Biochemist: How does a binder grip a surface where carboxylates, which are costly to strip of water, lie among aromatic and aliphatic side chains? That is the problem posed by this site on a type II toxin-antitoxin system PemK/MazF family toxin from Bacillaceae.

The target sequence is: MKPRRVVVISSDDINQNDEFEYILVAPINTIKEQERNKDWYSILKDDEHPIYTYIPNEKFERYVDLSQTASIHKSLLLKKYNKVDQERWCVLEENLLHCLSLGIFEGDAPGD

The starting nanobody is: QVQLVESGGGLVQAGGSLRLSCAASGSTSGLYTMGWYRQAPGKQREVVATSRSNGGTRYADSVKGRFTISRDNDKNTVDLQMNNLKPEDTADYYCRAVIYLSAPDIYSYWGQGTQVTVSS

Predicted structure:
């Protein structure tokens, strides 16, 4: 099984604190050439996809898939790459708010 | 299939205001984003403003503070209030709707466009 690229989406307060053994990640997938003529690619490139976030790269275009967000043990991280660019991170955060319905489902169901 | 009908374009003097409106009809289940794009002659189409179904909005830097997008989820309409218009705002303005059904089933639809001309 090959290692997979992920982005860490949990905060640095969790990521860098040795008392927390787990972090939240989402996978990063490479965009295949045959996908470039499809609607979802155009929508992705315009930053209008609610689940995928476009990540430019010199060799390969990629995207973050928030539907596959997972909690993993910190020991599973094999290699650290560059940080996601700040402008791209802001788009990812908008999608994260959508995907998690923050304020309703943060583990505290306050109206229930 | 979704149909988009724009209205409100026209000729206006610099410093003036216009309000664009767009109504979506047809198979509007999963209507996620409605927004406005524009294309001036000889230029690529660019985003102007978008409104997500959760209330999130995004604006191009060139229109922040002058344009306001608003959405009526009951009517499936999106409006663009354009204030303090400048000659560089002259373009064809297009409504776009993004329908999200699932991660692979996402589609966009475009209106026919409405012309905005801002004279000096």
């Amino acid at each position: 099984m090959k290692p997979r690229r992920v982005v860490v989406i949990s905060s640095d307060d969790i990521n860098q604190n040795d008392e927390f053994e787990y972090i939240l990640v989402a996978p990063i997938n490479t965009i295949k050439e045959q996908e470039r003529n499809k609607d979802w690619y155009s929508i992705l490139k315009d930053d209008e996809h609610p689940i995928y976030t476009y990540i430019p790269n010199e060799k390969f275009e990629r995207y973050v898939d928030l539907s596959q967000t997972a909690s993993i043990h910190k020991s599973l991280l094999l290699k650290k790459y560059n940080k996601v660019d700040q402008e791209r991170w802001c788009v990812l955060e908008e999608n994260l708010l959508h995907c998690l319905s923050l304020g309703i489902f943060e583990g505290d169901a306050p109206g229930d | 299939q979704v149909q988009l009908v724009e209205s409100g374009g026209g000729l206006v003097q610099a410093g003036g205001s216009l309000r664009l409106s767009c109504a979506a009809s047809g198979s509007t289940s999963g209507l996620y984003t409605m927004g406005w794009y524009r294309q001036a002659p000889g230029k690529q189409r660019e985003v102007v403003a978008t409104s997500r179904s959760n209330g999130g909005t995004r604006y191009a830097d060139s229109v922040k503070g002058r344009f306001t997008i608003s959405r009526d989820n009951d009517k499936n309409t999106v409006d663009l209030q354009m204030n303090n218009l400048k000659p560089e705002d002259t373009a064809d303005y297009y409504c776009r709707a993004v329908i999200y059904l699932s991660a692979p089933d996402i589609y966009s639809y475009w209106g026919q466009g409405t012309q905005v001309t801002v004279s000096s």

Structural biologist: It has to pair the charges while covering the nonpolar patches. All the structures and binding outcomes here are computed, not measured. Numbering runs sequentially along each chain, with no antibody scheme.

Biochemist: What happens with Y100I+I106R, in the binder's CDR3?

Structural biologist: Predicted binding is weaker than at the start. Originally Y100 rests on the target's P50 and I51, and I106 on its W40, I43 and H49. The mutant has no reliable pose. Losing a ring or putting a charge in a largely nonpolar spot could each be responsible.

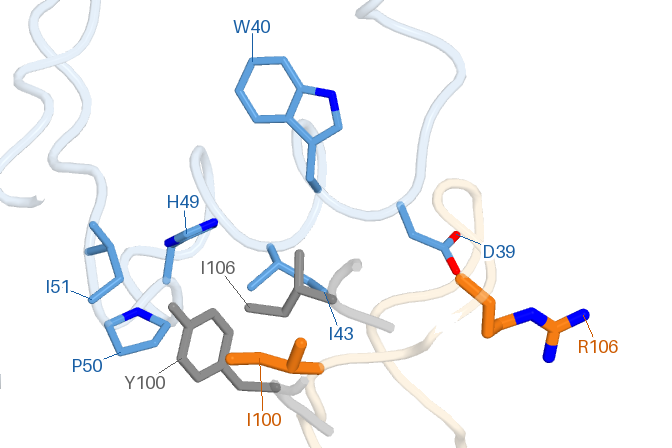
Y100I+I106R laid onto the earlier pose near target W40, I43, H49, P50 and I51, with old side chains gray, new ones orange and target residues blue. Dashes in these pictures mark polar contacts in a single prediction; a bond that most other predictions lack is treated as absent in the text.

Biochemist: And N54S, in CDR2?

Structural biologist: That is predicted to be neutral. Asparagine only grazes the target's H98, and serine only grazes its G103, so little is at stake.

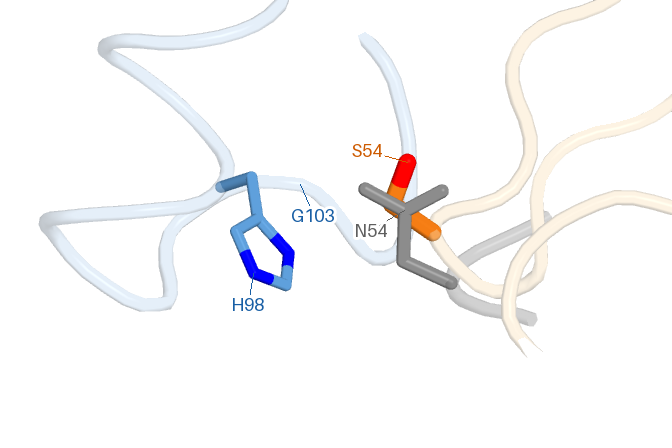
N54S with target H98 and G103.

Biochemist: What about R96H+S108T, in CDR3?

Structural biologist: The modelled interface deteriorates sharply. R96 forms a salt bridge with the target's D46, and S108 sits against its I43, whereas the mutant cannot be placed with confidence. Histidine is shorter and mostly uncharged, so a lost bridge is plausible, but threonine's extra methyl may also matter.

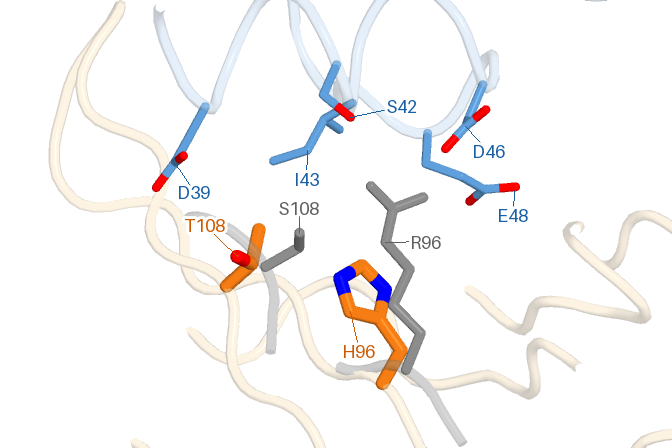
R96H+S108T near target I43, D46 and E48.

Biochemist: Does Y107F, also in CDR3, change anything?

Structural biologist: Predicted binding stays about level. Tyrosine brushes the target's D39 and I43, while phenylalanine lies against D39. The hydroxyl seems dispensable.

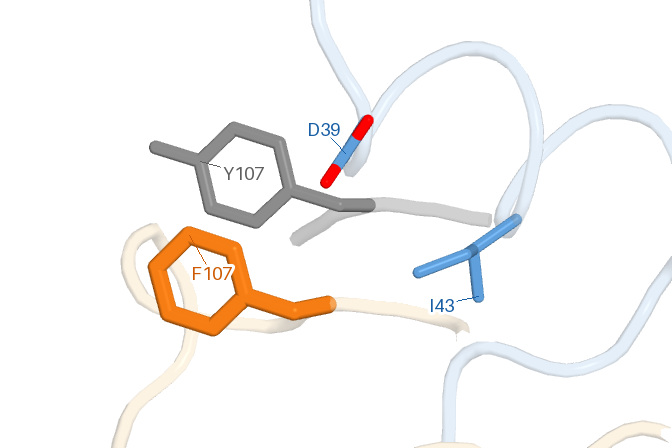
Y107F with target D39 and I43.

Biochemist: How does T33R fare in CDR1?

Structural biologist: It too is predicted to be neutral. Threonine hardly reaches the target's E48, whereas arginine lies along it, forms a salt bridge and hydrogen-bonds to the target's D47 backbone. The binder's Y37, R52 and R96 also gain contacts. Perhaps the cost of dehydrating the charges cancels the gain. The starting sequence remains the best design so far.

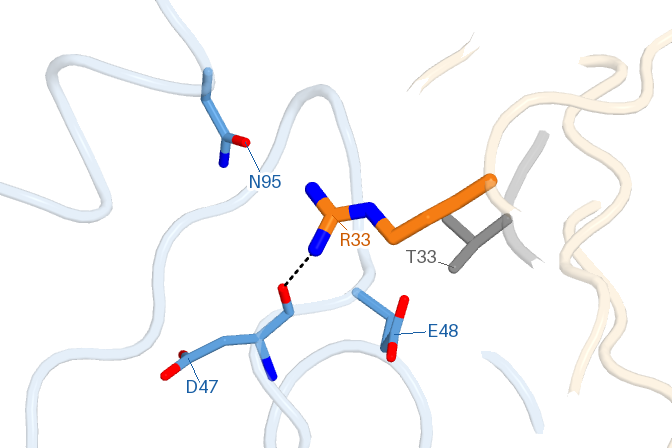
T33R with target D47, E48 and N95.

Biochemist: What of N54G+Y100F?

Structural biologist: The pair is predicted to boost binding, and becomes the best design so far. Glycine gives up the faint touch on the target's H98. F100 covers the target's P50 and I51 as tyrosine did, and the binder's R96 now nestles against target D46. A ring without a hydroxyl may suit that nonpolar patch, but this mutant cannot apportion the credit.

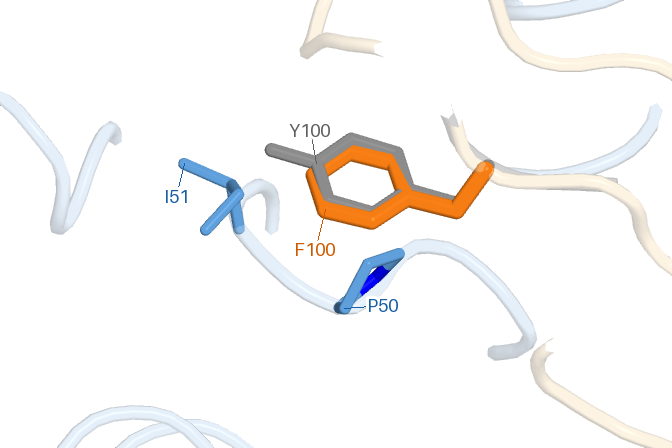
Y100F with target P50 and I51.

Biochemist: On that background, what does R52K do in CDR2?

Structural biologist: The modelled interaction is essentially unchanged. Here arginine hydrogen-bonds to the target's N95 and E94 backbone, and leans on E94 and H98. Lysine instead makes a salt bridge to E94, while the binder's R58 loses its own, so one bridge replaces another.

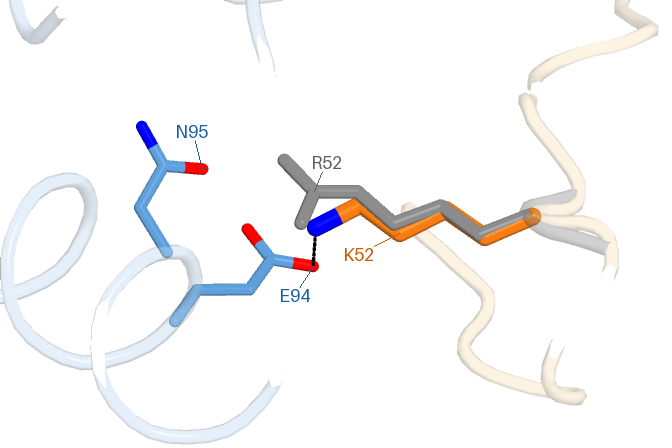
R52K with target E94 and N95, the old binder laid onto the new pose.

Biochemist: And Y32G, in CDR1?

Structural biologist: It is predicted to be deleterious. The tyrosine lies against the target's P50 and H98, and glycine keeps no lasting contact. The backbone hydrogen bond from binder A103 to target H49 also disappears, suggesting that the ring helps seat CDR3.

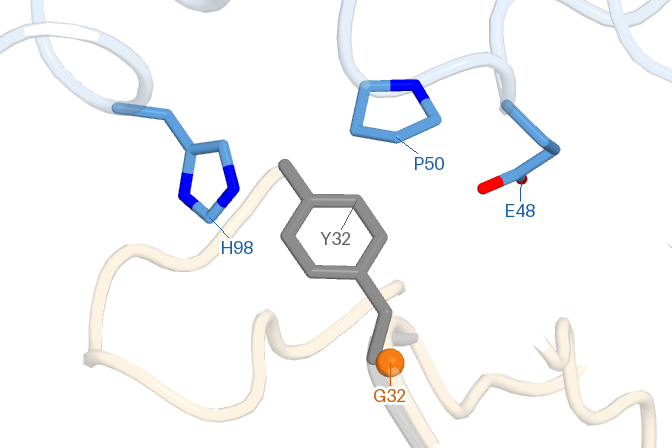
Y32G with target E48, P50 and H98.

Biochemist: What does R52F give?

Structural biologist: Predicted binding is stronger, making this the best design so far. Arginine's contacts with the target's E94, N95 and H98 go, and phenylalanine merely skims its D47. However, the binder's T33 and T50 now settle against target E48, with T33 forming a hydrogen bond. The benefit may be indirect, through a closer fit around that glutamate.

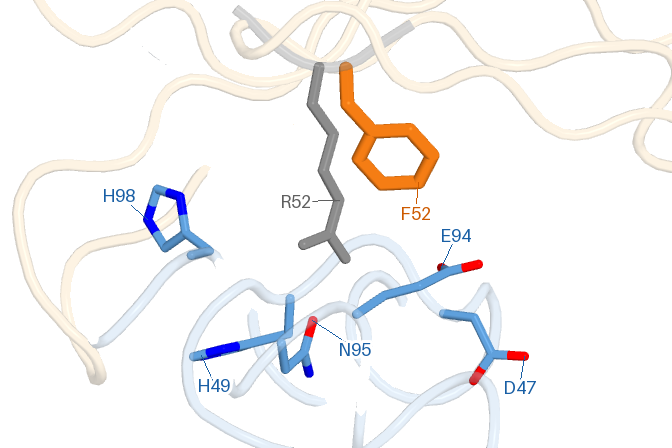
R52F with target D47, E94, N95 and H98.

Biochemist: With F52 in place, how about F100V?

Structural biologist: The modelled interaction gets weaker. Phenylalanine spans the target's P50 and I51, but valine reaches only P50. It is probably too short, though still nonpolar.

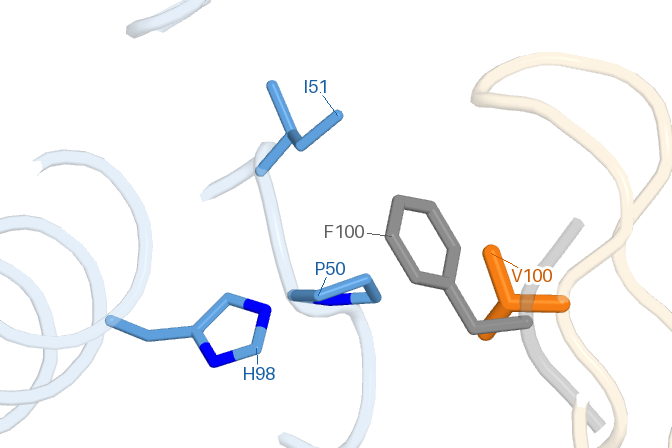
F100V with target P50, I51 and H98.

Biochemist: What about S53L, in CDR2?

Structural biologist: Predicted binding hardly moves. Serine has no persistent contact and leucine only brushes the target's H98, so the extra bulk finds little to cover.

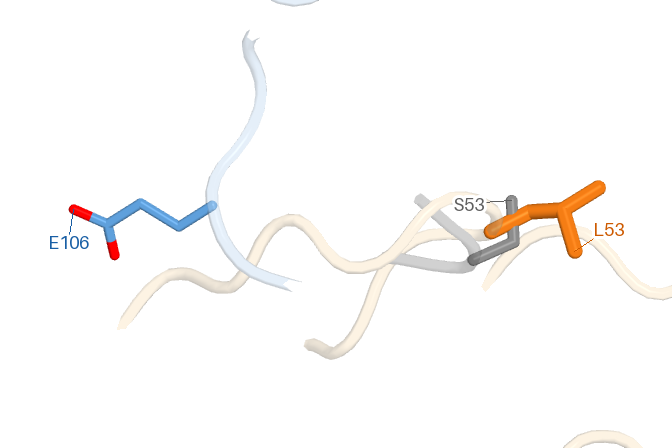
S53L with target E106.

Biochemist: And Y32K+G54L?

Structural biologist: Together they are predicted to diminish binding greatly. Beforehand, Y32 covers the target's P50 and H98, and G54 grazes its I104 and E106. Afterwards no dependable pose emerges. Losing the ring fits the Y32G result, although leucine may add to the damage.

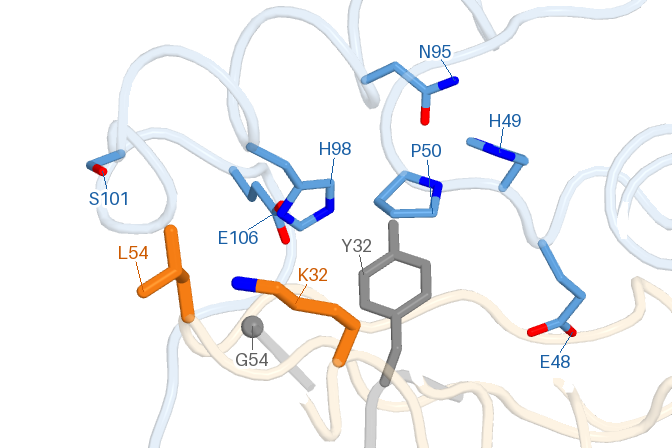
Y32K+G54L near target P50, H98 and E106.

Biochemist: What does R96W do by itself?

Structural biologist: Predicted binding is far weaker. Arginine bridges the target's D46 and E48 in the best design so far. Tryptophan cannot pair with either charge, and the binder adopts a different pose, with W96 against the target's L97 and I104. That suggests arginine anchors the original orientation.

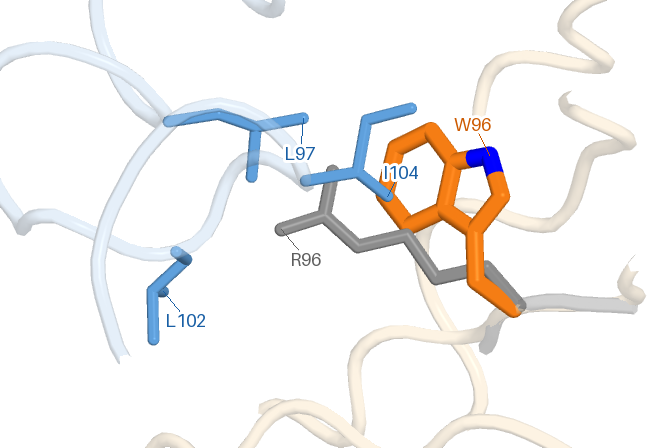
R96W with target L97, L102 and I104, the old binder laid onto the new pose.

Biochemist: How about G54Q+P104G, in CDR2 and CDR3?

Structural biologist: The combination is predicted to be neutral. Position 54 trades faint contacts with the target's I104 and E106 for a firmer one with its H98. The binder's P104 only skims target W40, and glycine loses even that. Either both effects are small or they cancel.

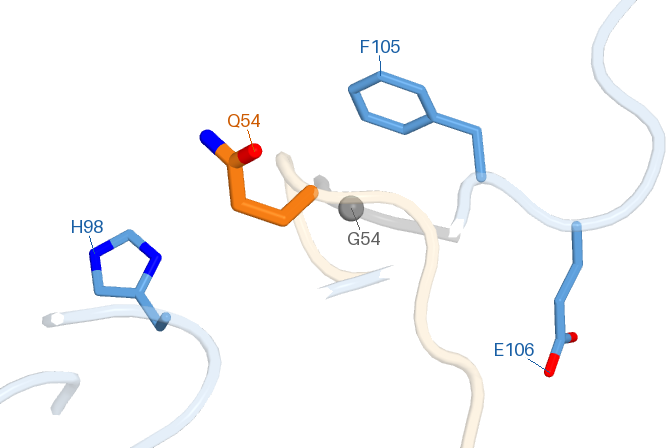
G54Q with target H98, F105 and E106.

Biochemist: And I106M?

Structural biologist: It is predicted to be strongly deleterious. Isoleucine fits against the target's W40, I43 and H49, but with methionine the model finds no convincing pose. Both are hydrophobic, so the compact, branched shape probably matters.

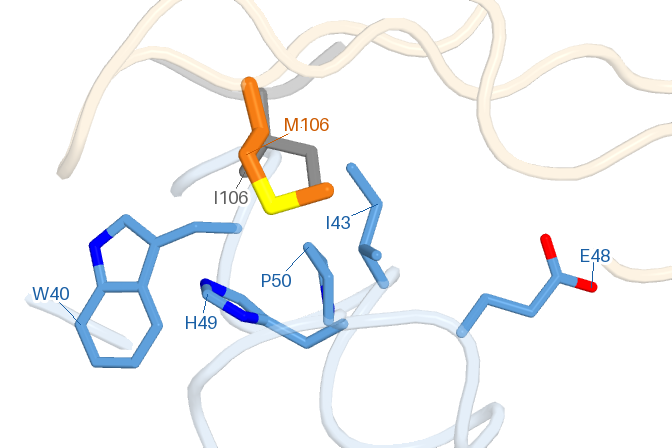
I106M near target W40, I43 and H49.

Biochemist: What happens with A103I, in CDR3?

Structural biologist: The modelled interface neither improves nor deteriorates appreciably. Both residues contact the target's I51 and Y52, but isoleucine lacks alanine's backbone hydrogen bond to target H49. The binder's Y32 gains contact with target E48, while its Y107 leaves target D39. It looks like an even trade.

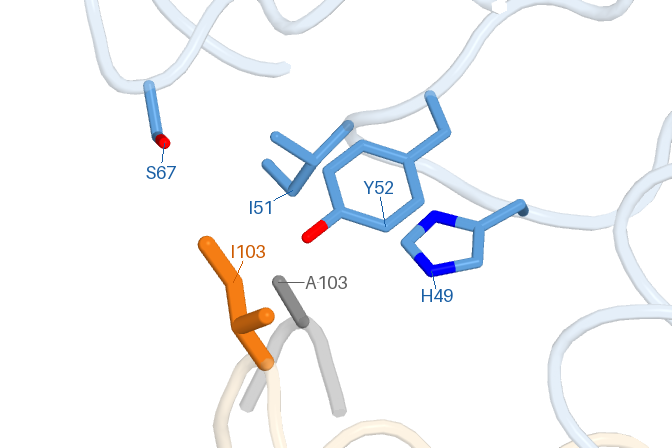
A103I with target H49, I51 and Y52.

Biochemist: What if G54N restores the original residue?

Structural biologist: Predicted binding is much the same. Where glycine grazes the target's I104 and E106, asparagine rests on its H98 and hydrogen-bonds to it, to no evident benefit. This hints that Y100F drove the earlier joint gain, though the background now includes F52.

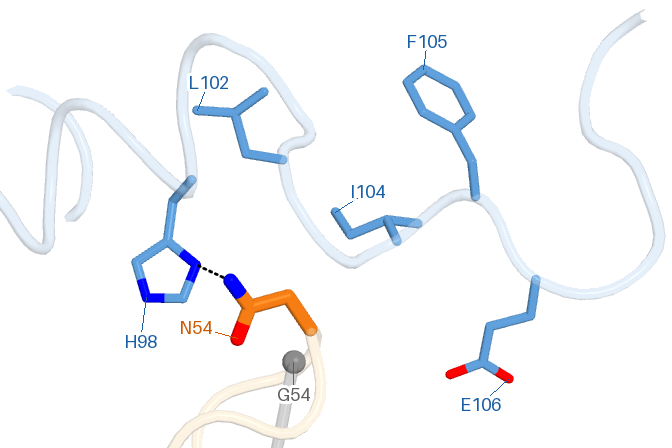
G54N with target H98, I104 and E106.

Biochemist: And P104R?

Structural biologist: The modelled interface improves, and the mutation is kept. Proline scarcely reaches the target's W40. Arginine lies against the target's W40 and Y52, hydrogen-bonds to its Y52 and Y63, and forms a salt bridge with its E35. The binder's Y32 also gains contact with target E48. A long side chain ending in a flat, positive group seems well matched to aromatic rings beside a carboxylate.

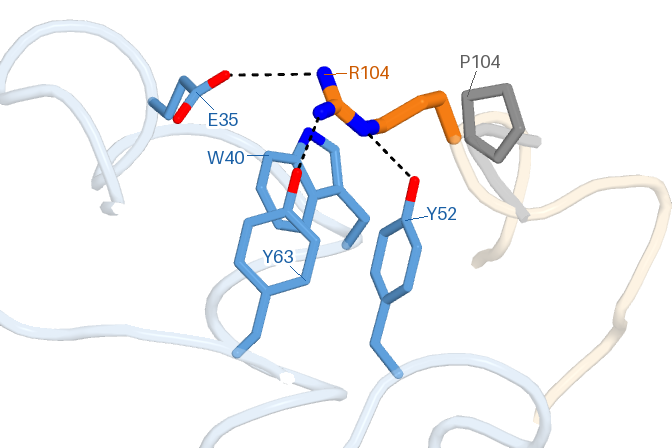
P104R with target E35, W40, Y52 and Y63.

Biochemist: Which design comes out best overall?

Structural biologist: The one carrying R52F+N54G+Y100F+P104R. Its predicted binding is far stronger than the starting design's, though the modelled interface is only moderately confident.

Its sequence is: QVQLVESGGGLVQAGGSLRLSCAASGSTSGLYTMGWYRQAPGKQREVVATSFSGGGTRYADSVKGRFTISRDNDKNTVDLQMNNLKPEDTADYYCRAVIFLSARDIYSYWGQGTQVTVSS

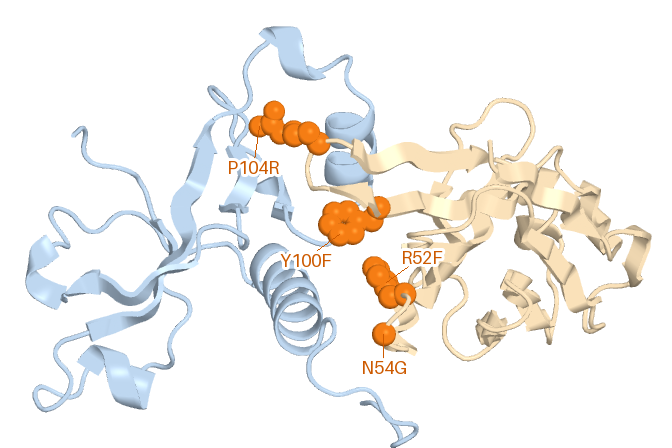
The final complex, with the target pale blue, the binder pale orange and side chains that differ from the start as orange spheres.

Biochemist: So what does this target want from a binder?

Structural biologist: The predictions favor well-placed arginines around a closely fitted nonpolar core. Binder R96 pairs with the target's D46 and E48, and R104 reaches its E35 and the neighboring aromatics. Binder R58 bridges target E94, though no mutant replaces it. The core favors isoleucine at binder position 106, against the target's W40, I43 and H49, and rings at 32 and 100, around its P50. Phenylalanine is preferred at binder position 52, apparently letting T33 and T50 close in on target E48.

Binder positions 53, 54, 103 and 107 tolerate the single changes tried, and extra contacts alone, as with T33R, bring no predicted gain. The models argue against shrinking the rings at 32 and 100, giving up the arginine at 96, or replacing I106, even with another hydrophobic residue.